# An antibody Fv against a BRCT domain protein from Azospirillum ramasamyi

The surface covered by this antibody, on a BRCT domain-containing protein from Azospirillum ramasamyi, runs from a largely nonpolar helix, across a short strand, to a charged loop. VH sat mainly on the helix, and VL reached over the strand and loop. Nothing was assayed: all structures and binding effects were predicted by a model.

Target sequence: MPCPYQPFLAGFVTHSYAFAVTGELTGLSREAVMARILALGGSWHHSVRKDTDYLVVGHAPGATKLDTAAARRAKYGKPDTIDEAQFFAMVAASVGGTTR

Starting design: VH: EVQLQESGPSLVKPSQTLSLTCSVTGDSVSENAWSWIRKFPGNKLEYMGYIVALGNTFYHPSLKSRISITRDTSKNQHYLQLSSVTTEDTATYYCANYVTGYWGEGTLVTVSA VL: DIVLTQSPATLSVTPGDSVSLSCRASQSDDYDIHWYQQKSHESPRLLIKYDSILNSGIPSRFSGSGSGTDFTLSINSVETEDFGMYFCQQEYRHLSTFGGGTKLEIK

Structure prediction before any mutation:
């Protein structure tokens, strides 16, 4: 399943969005990813909820979270699934677009 | 090892501004998120708000008109200001790391004429 | 606003007893519950995060469970060091709310 593409990542605001994670990310633990999201003011969702905005999909993702994400997206229009590269690009854009 | 230490006056008069400092060692204030929480007499806890790595703040709605959380990254400190205090603001005030849930030792502030 | 109701307000037990502390949320499905312990003259300490995940360094006799609106902190075989206050906490849209606490005291 391809992740939705956002045409402009400049000014991405991490603190406006909630994230869940499935699978293993390259070189980072899930706790480290959670800590980064929380430090930037984003919301961490341990499970996929009706208001989860993004599901970050790493290596060997869990089928349960993928199935839940698909069901929630069909019902609520979200989450979007994104890969690790897209996630880090969003975080980088958020930092680069930080207000003074 | 991360340490959080609250400091400031222990007695504040009604209508004044309560100002507290949280000094952080072992972690970077600019790279993390930091909370203020208070405990009233009778063991009731109230989450006041927090400041995140990018400088955005999020406040409890009941305090929104009176609260300010700021930071000084060069001193590795963050601050609480609560304006127009009354005796109902008497509490023990804690700073905490928002991400890890680690709290400082707390400081009692009494609001009294 | 989200309201957390903890019960009982006070629970008197003998060391070695197993106990359950209740936290009831006024709303479900969008919240995680965290549990804190505060002993006399100490700062609150995070015990359980995200309903059931034991925080690093916390003894395994502590566990969390529940879903929806009903959450439980369990202590299997209470030790003398466990007496004190217990608070549940939830987060909602950048806000956090605490329950009123349960005092665990020696019988």
């Amino acid at each position: 399943m391809p992740c939705p593409y956002q045409p402009f990542l400049a000014g991405f605001v991490t603190h406006s969005y909630a994230f869940a994670v499935t699978g293993e990310l390259t070189g980072l633990s899930r706790e480290a990813v959670m800590a980064r999201i929380l430090a930037l003011g984003g919301s961490w969702h341990h499970s996929v909820r009706k208001d989860t905005d993004y599901l970050v999909v790493g290596h060997a993702p869990g089928a349960t979270k993928l199935d839940t994400a698909a069901a929630r997206r069909a019902k609520y229009g979200k989450p979007d699934t994104i890969d690790e590269a897209q996630f880090f690009a969003m975080v980088a854009a958020s930092v680069g677009g930080t207000t003074r | 090892e991360v340490q959080l230490q609250e400091s400031g006056p222990s007695l504040v008069k009604p209508s004044q501004t309560l100002s507290l400092t949280c000094s952080v060692t072992g972690d970077s204030v600019s790279e993390n998120a930091w909370s203020w929480i208070r405990k009233f007499p009778g063991n009731k806890l109230e989450y006041m708000g927090y400041i995140v790595a990018l400088g955005n703040t999020f406040y409890h709605p009941s305090l929104k008109s009176r609260i300010s959380i700021t930071r000084d990254t060069s001193k590795n400190q963050h601050y609480l200001q609560l304006s127009s205090v009354t005796t109902e603001d008497t509490a023990t005030y804690y700073c905490a790391n928002y991400v890890t849930g680690y709290w400082g030792e707390g400081t009692l502030v009494t609001v009294s004429a | 606003d989200i309201v957390l109701t903890q019960s009982p307000a006070t629970l008197s037990v003998t060391p070695g007893d197993s106990v359950s502390l209740s936290c009831r949320a006024s709303q479900s499905d969008d919240y995680d519950i965290h549990w804190y312990q505060q002993k006399s003259h100490e700062s609150p300490r995070l015990l359980i995060k995200y309903d059931s995940i034991l925080n690093s360094g916390i003894p395994s006799r502590f566990s969390g469970s529940g879903s929806g609106t009903d959450f439980t902190l369990s202590i299997n075989s209470v030790e003398t060091e466990d007496f004190g206050m217990y608070f549940c906490q939830q987060e909602y849209r950048h806000l956090s709310t605490f329950g009123g606490g349960t005092k665990l005291e020696i019988k």

Numbering is sequential along each chain. Antibody residues carry a VH or VL label, and unlabelled residues belong to the target.

## VH on the helix

One would expect the VH V99I variant to bind far more weakly than the starting design. VH Val99, in CDR-H3, had rested on Ala35, Leu38 and Ala39, whereas the isoleucine variant could not be placed reliably on the target. Alanines let a partner come close to a helix, so there was probably no room for an extra carbon.

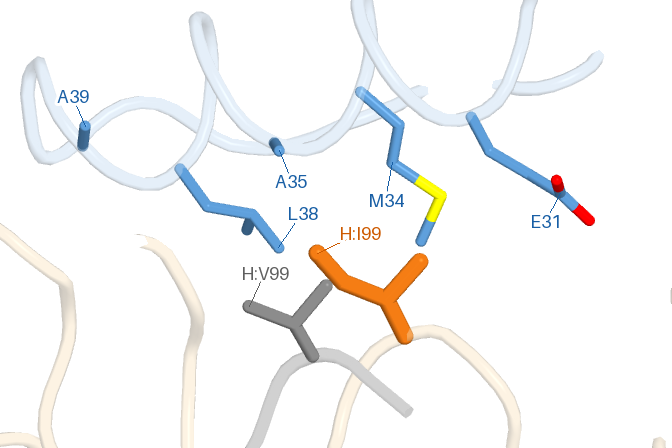
VH V99I beside target Ala35, Leu38 and Ala39, with the old side chain gray, the new one orange and target residues blue. Dashes in these pictures mark polar contacts in a single prediction; only those that persist from model to model count as bonds in the text.

VH V52W/N56M, in CDR-H2, probably impaired binding severely. VH Val52 had lain against Leu40 and Gly41 at the end of the helix, while VH Asn56 only grazed His15 and Thr99. No dependable binding mode emerged. Tryptophan could well have crowded the helix, but its effect cannot be separated from the methionine's.

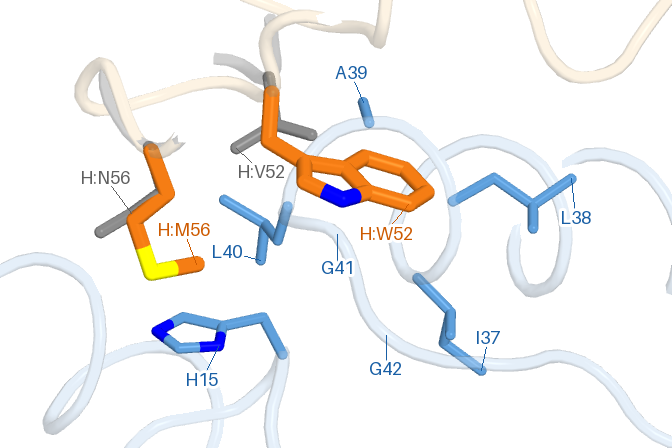
VH V52W/N56M laid onto the earlier design's pose, near target His15, Leu40 and Gly41.

## VL and the charged residues

For VL D30K, predicted binding moved neither up nor down. VL Asp30, in CDR-L1, had hydrogen-bonded through its backbone to Arg49, with its carboxylate near the like-charged Asp51. Lysine lay against Lys50 instead. Any relief from removing the acid may have been offset by losing the hydrogen bond and adding a positive charge to a partly basic loop. VL Asp30 stayed.

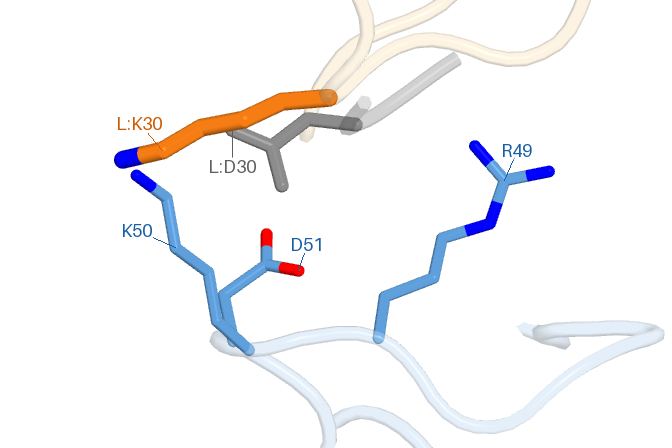
VL D30K beside target Arg49, Lys50 and Asp51.

With the framework substitution VL K49H, modelled binding improved, and this variant became the running best. VL Lys49 had formed a salt bridge with Glu31; histidine gave that up and merely brushed Met34. Elsewhere, VL Tyr50 lost contact with His46, but CDR-L3 gained hydrogen bonds from VL Tyr92 to Asp51 and from VL Arg93 to the Ser16 backbone. The shorter side chain may have let VL settle differently, to the benefit of CDR-L3.

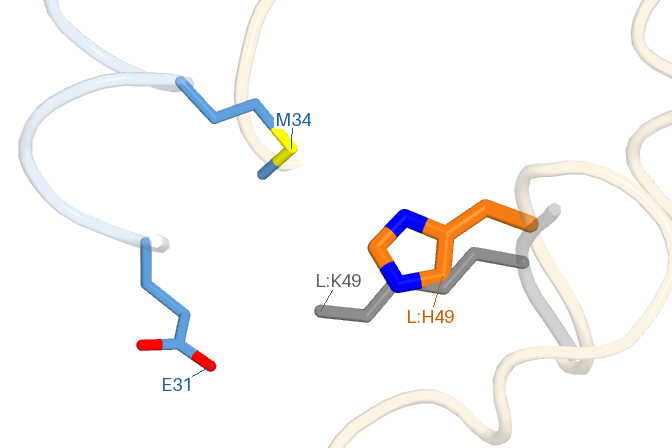
VL K49H beside target Glu31 and Met34.

## The helix end and CDR-L3

One would expect VH A33W/VL Y92F to bind much more weakly than the running best. VH Ala33, in CDR-H1, had sat against Ala39, and VL Tyr92 had both leaned on Asp51 and hydrogen-bonded to it. The variant had no trustworthy pose. Either substitution could be responsible, since one put a large ring into a close approach and the other removed a bonding hydroxyl.

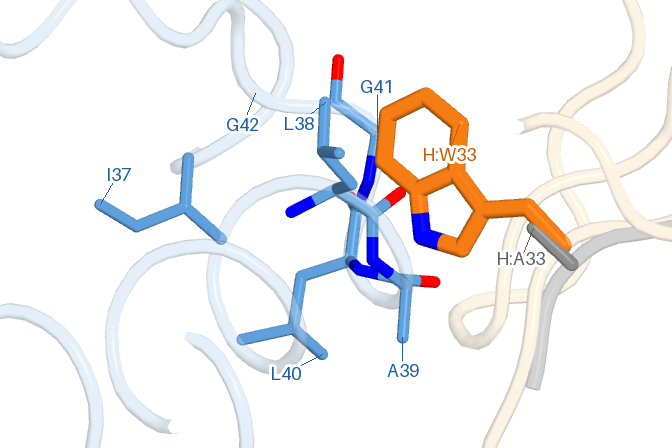
VH A33W laid onto the earlier design's pose, near target Leu38, Ala39 and Leu40.

VL R93T was a probable impairment, and a large one. VL Arg93 had formed salt bridges with Asp51 and Asp53 and hydrogen bonds to the backbones of Ser16 and Asp51, despite having Lys78 nearby. With threonine, no convincing complex was found. A short, neutral side chain presumably could not replace a guanidinium group spanning two acids.

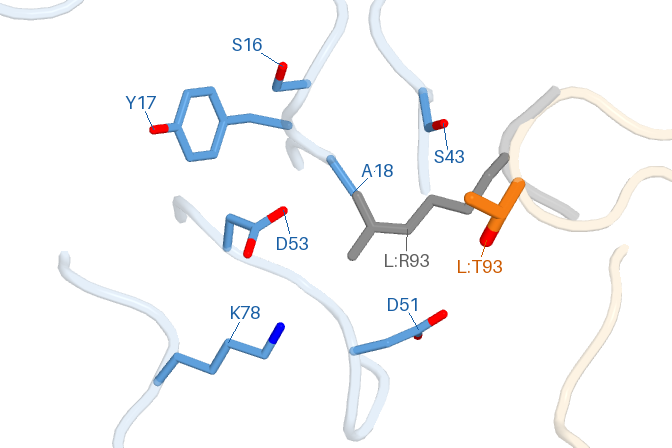
VL R93T among target Ser16, Asp51, Asp53 and Lys78.

## CDR-H2 and CDR-L1

Predicted binding went down with VH L54V/VL D30N. VH Leu54 had bridged Leu40 and Val95, but the shorter valine reached only Val95. VL Asn30 made no lasting contact, giving up the aspartate's packing and backbone hydrogen bond with Arg49. VL Tyr92 also lost its hydrogen bond to Asp51, and VL Arg93 lost those to the Ser16 and Asp51 backbones. Both sides of the interface seem to have loosened, and neither substitution can be singled out.

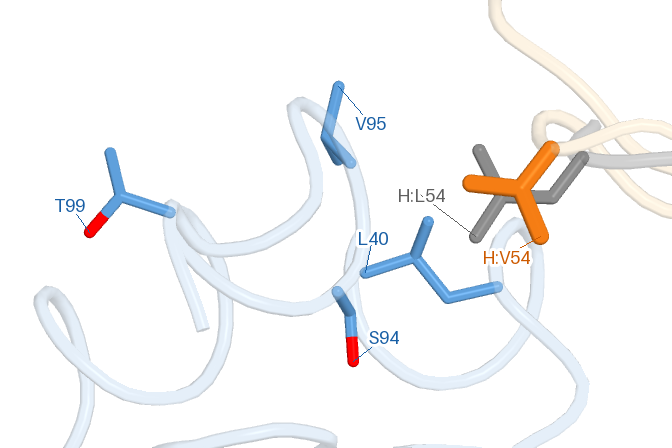
VH L54V beside target Leu40 and Val95.

Modelled binding strengthened with VH V52T/VL D30E, and both substitutions joined the running best. Threonine, similar in size to valine, kept the contact with Leu40 but not Gly41. VL Glu30 retained the packing and backbone hydrogen bond with Arg49, was no longer close to Asp51, and reached Arg72 to form a salt bridge. An extra methylene carrying the charge to a better partner is an attractive explanation, though the threonine may also have contributed.

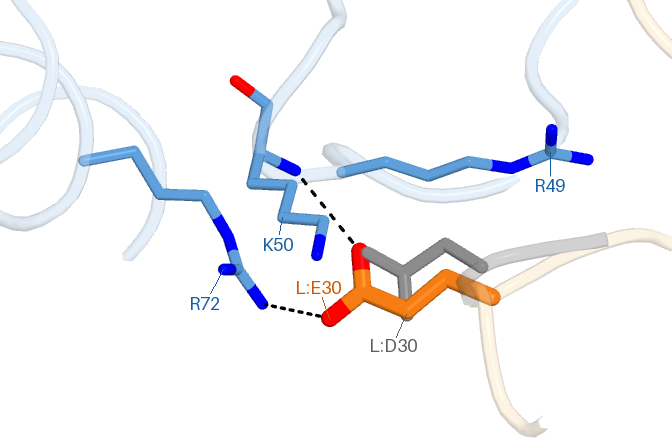
VL D30E beside target Arg49, Lys50 and Arg72.

The VH A53Q/VL E30W variant would be expected to bind far less tightly than the running best. VH Ala53 had nestled against Ala39, with a hydrogen bond joining their backbones, and VL Glu30 had engaged Arg49 and Arg72. The variant could not be positioned with confidence. Glutamine may have forced the backbones apart, and tryptophan could not supply the salt bridge; either might have mattered.

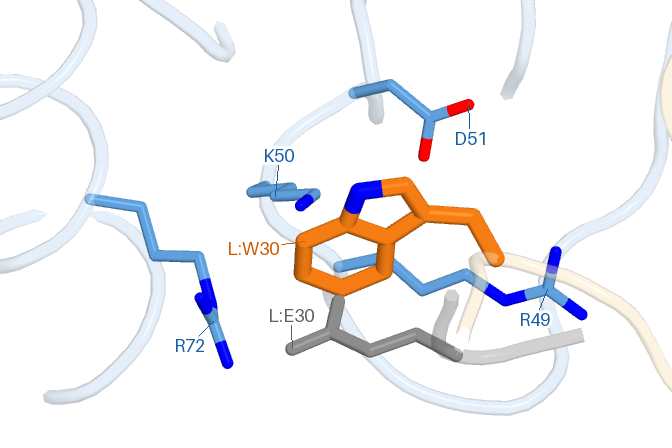
VL E30W laid onto the earlier design's pose, near target Arg49, Lys50, Asp51 and Arg72.

## The rim of the helix, His15 and the strand

VH N32R, in CDR-H1, probably weakened binding a great deal. Asparagine and arginine alike only skimmed Ala39, but VH Val99 lost its packing on Ala35 and Ala39. The long, charged side chain apparently acted indirectly, unsettling CDR-H3 on the helix.

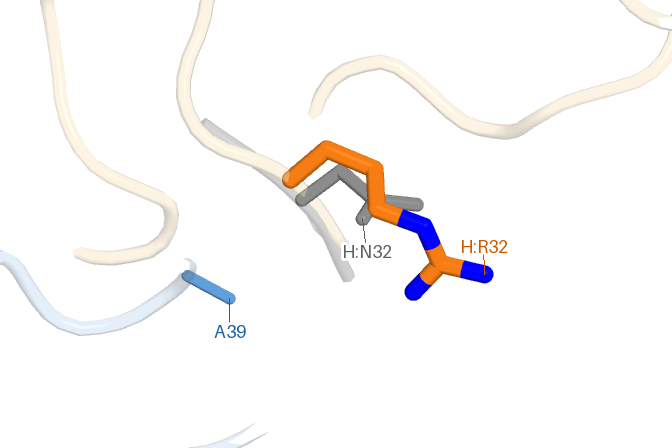
VH N32R beside target Ala39.

For VL H94Q, in CDR-L3, the predicted direction was downward. VL His94 had packed against His15 and hydrogen-bonded to its backbone. Glutamine kept that bond and added another to the Gly41 backbone, but the packing disappeared, as did that of VH Asn56 on His15. Ring contact therefore seems to have been worth more here than an additional hydrogen bond.

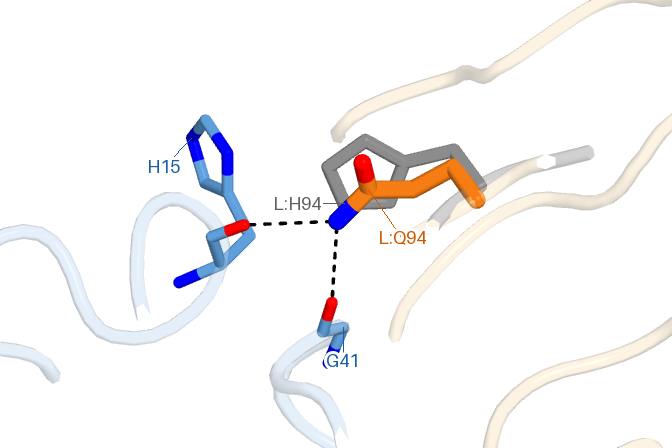
VL H94Q beside target His15 and Gly41.

With VL Y50F, in CDR-L2, modelled binding held about level. VL Tyr50 lay on Met34 and the strand's Trp44, and by this stage touched His46 again. Phenylalanine kept the first two contacts and dropped the third, suggesting that the ring mattered more than its hydroxyl. The running best retained tyrosine.

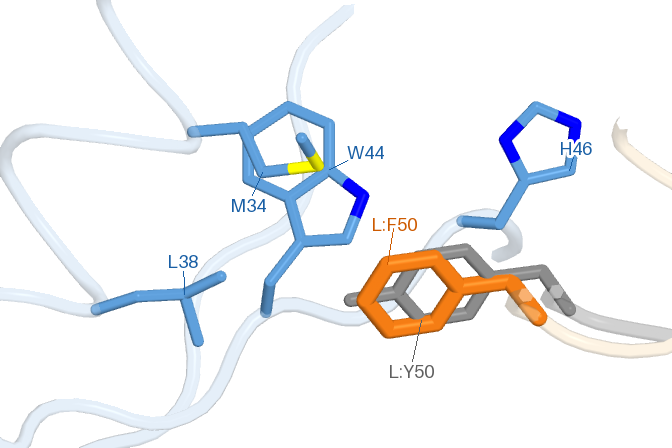
VL Y50F beside target Met34, Trp44 and His46.

One would expect VH F58W, in CDR-H2, to bind more weakly than the running best. Both rings packed against His15, so the contacts do not explain the difference. The larger indole may simply have fitted less comfortably.

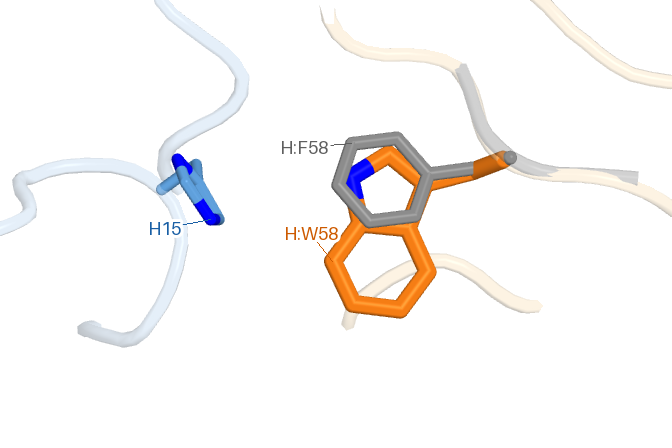
VH F58W beside target His15.

## The CDR3 loops and CDR-L2

VH V99I/VL Y50L was predicted to impair binding severely. VH Val99 had covered Ala35, Leu38 and Ala39, and VL Tyr50 had covered Met34, Trp44 and His46; with both replaced, no reliable pose remained. VH V99I had been similarly damaging alone in the starting design, so this variant says little about leucine at VL position 50.

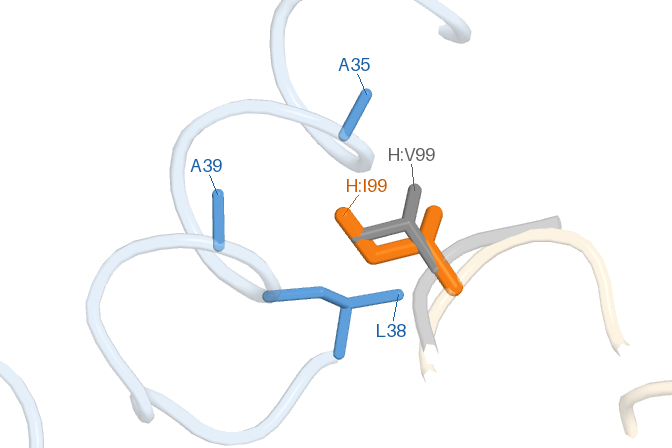
VH V99I beside target Ala35, Leu38 and Ala39.

VL E91I, in CDR-L3, moved predicted binding upward and was carried forward. Neither glutamate nor isoleucine made a persistent contact with the target, so direct interactions offer no explanation. A nonpolar residue may have better supported the loop that presents VL Tyr92, Arg93 and His94, but that is conjecture.

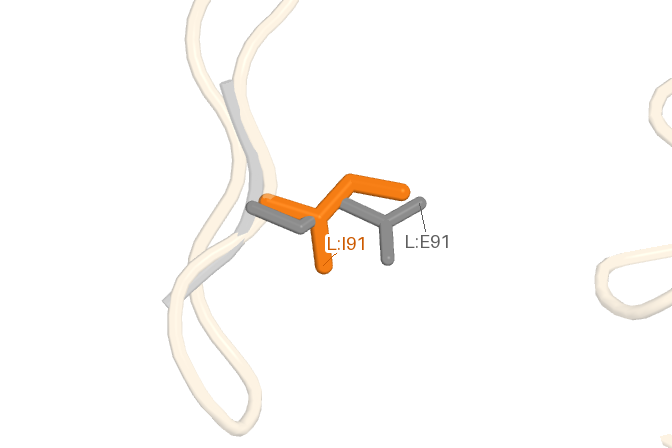
VL E91I, with no target residue close enough to be drawn.

## What this surface asks of a binder

The best design overall combined VH V52T with VL D30E/K49H/E91I. It was predicted to bind far better than the starting design, although its modelled interface was only moderately certain.

Final design: VH: EVQLQESGPSLVKPSQTLSLTCSVTGDSVSENAWSWIRKFPGNKLEYMGYITALGNTFYHPSLKSRISITRDTSKNQHYLQLSSVTTEDTATYYCANYVTGYWGEGTLVTVSA VL: DIVLTQSPATLSVTPGDSVSLSCRASQSDEYDIHWYQQKSHESPRLLIHYDSILNSGIPSRFSGSGSGTDFTLSINSVETEDFGMYFCQQIYRHLSTFGGGTKLEIK

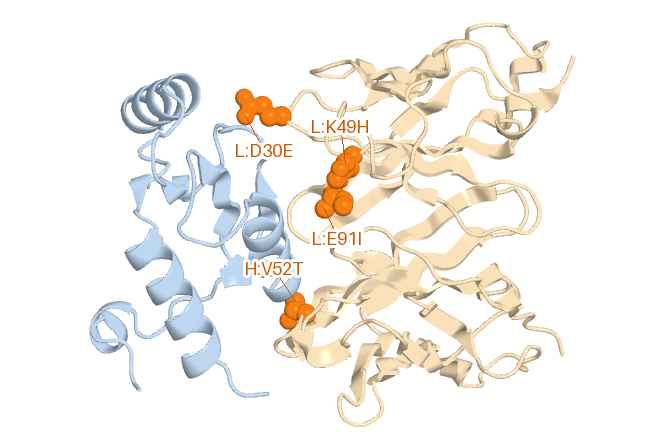
The final complex, with the target pale blue, the antibody pale orange and the side chains that differ from the start as orange spheres.

Against the helix around Ala39, the predictions favored compact side chains: valine at VH 99, alanines at VH 33 and 53, and threonine at VH 52. VH Tyr98 covered Leu38, and VH Leu54 had the reach to span Leu40 and Val95. Flanking this patch, they favored rings, with VH Phe58 and VL His94 on His15, and tyrosine or phenylalanine at VL 50 on Met34 and Trp44.

At the charged loop, they favored matching each charge locally. VL Arg93 paired with Asp51 and Asp53, supported by VL Tyr92, while VL Asp29, Glu30 and Asp32 met Lys50, Arg72 and Arg49, respectively. At the margins, histidine was preferred to lysine at VL 49, despite the lost salt bridge, and isoleucine to glutamate at VL 91.

The predictions argued against removing VL Arg93, giving up the VL His94 ring or enlarging VH Phe58. Most consistently, they disfavored added bulk near the helix. That was shown singly at VH 32 and 99, and only in paired substitutions at VH 33, 52 and 53.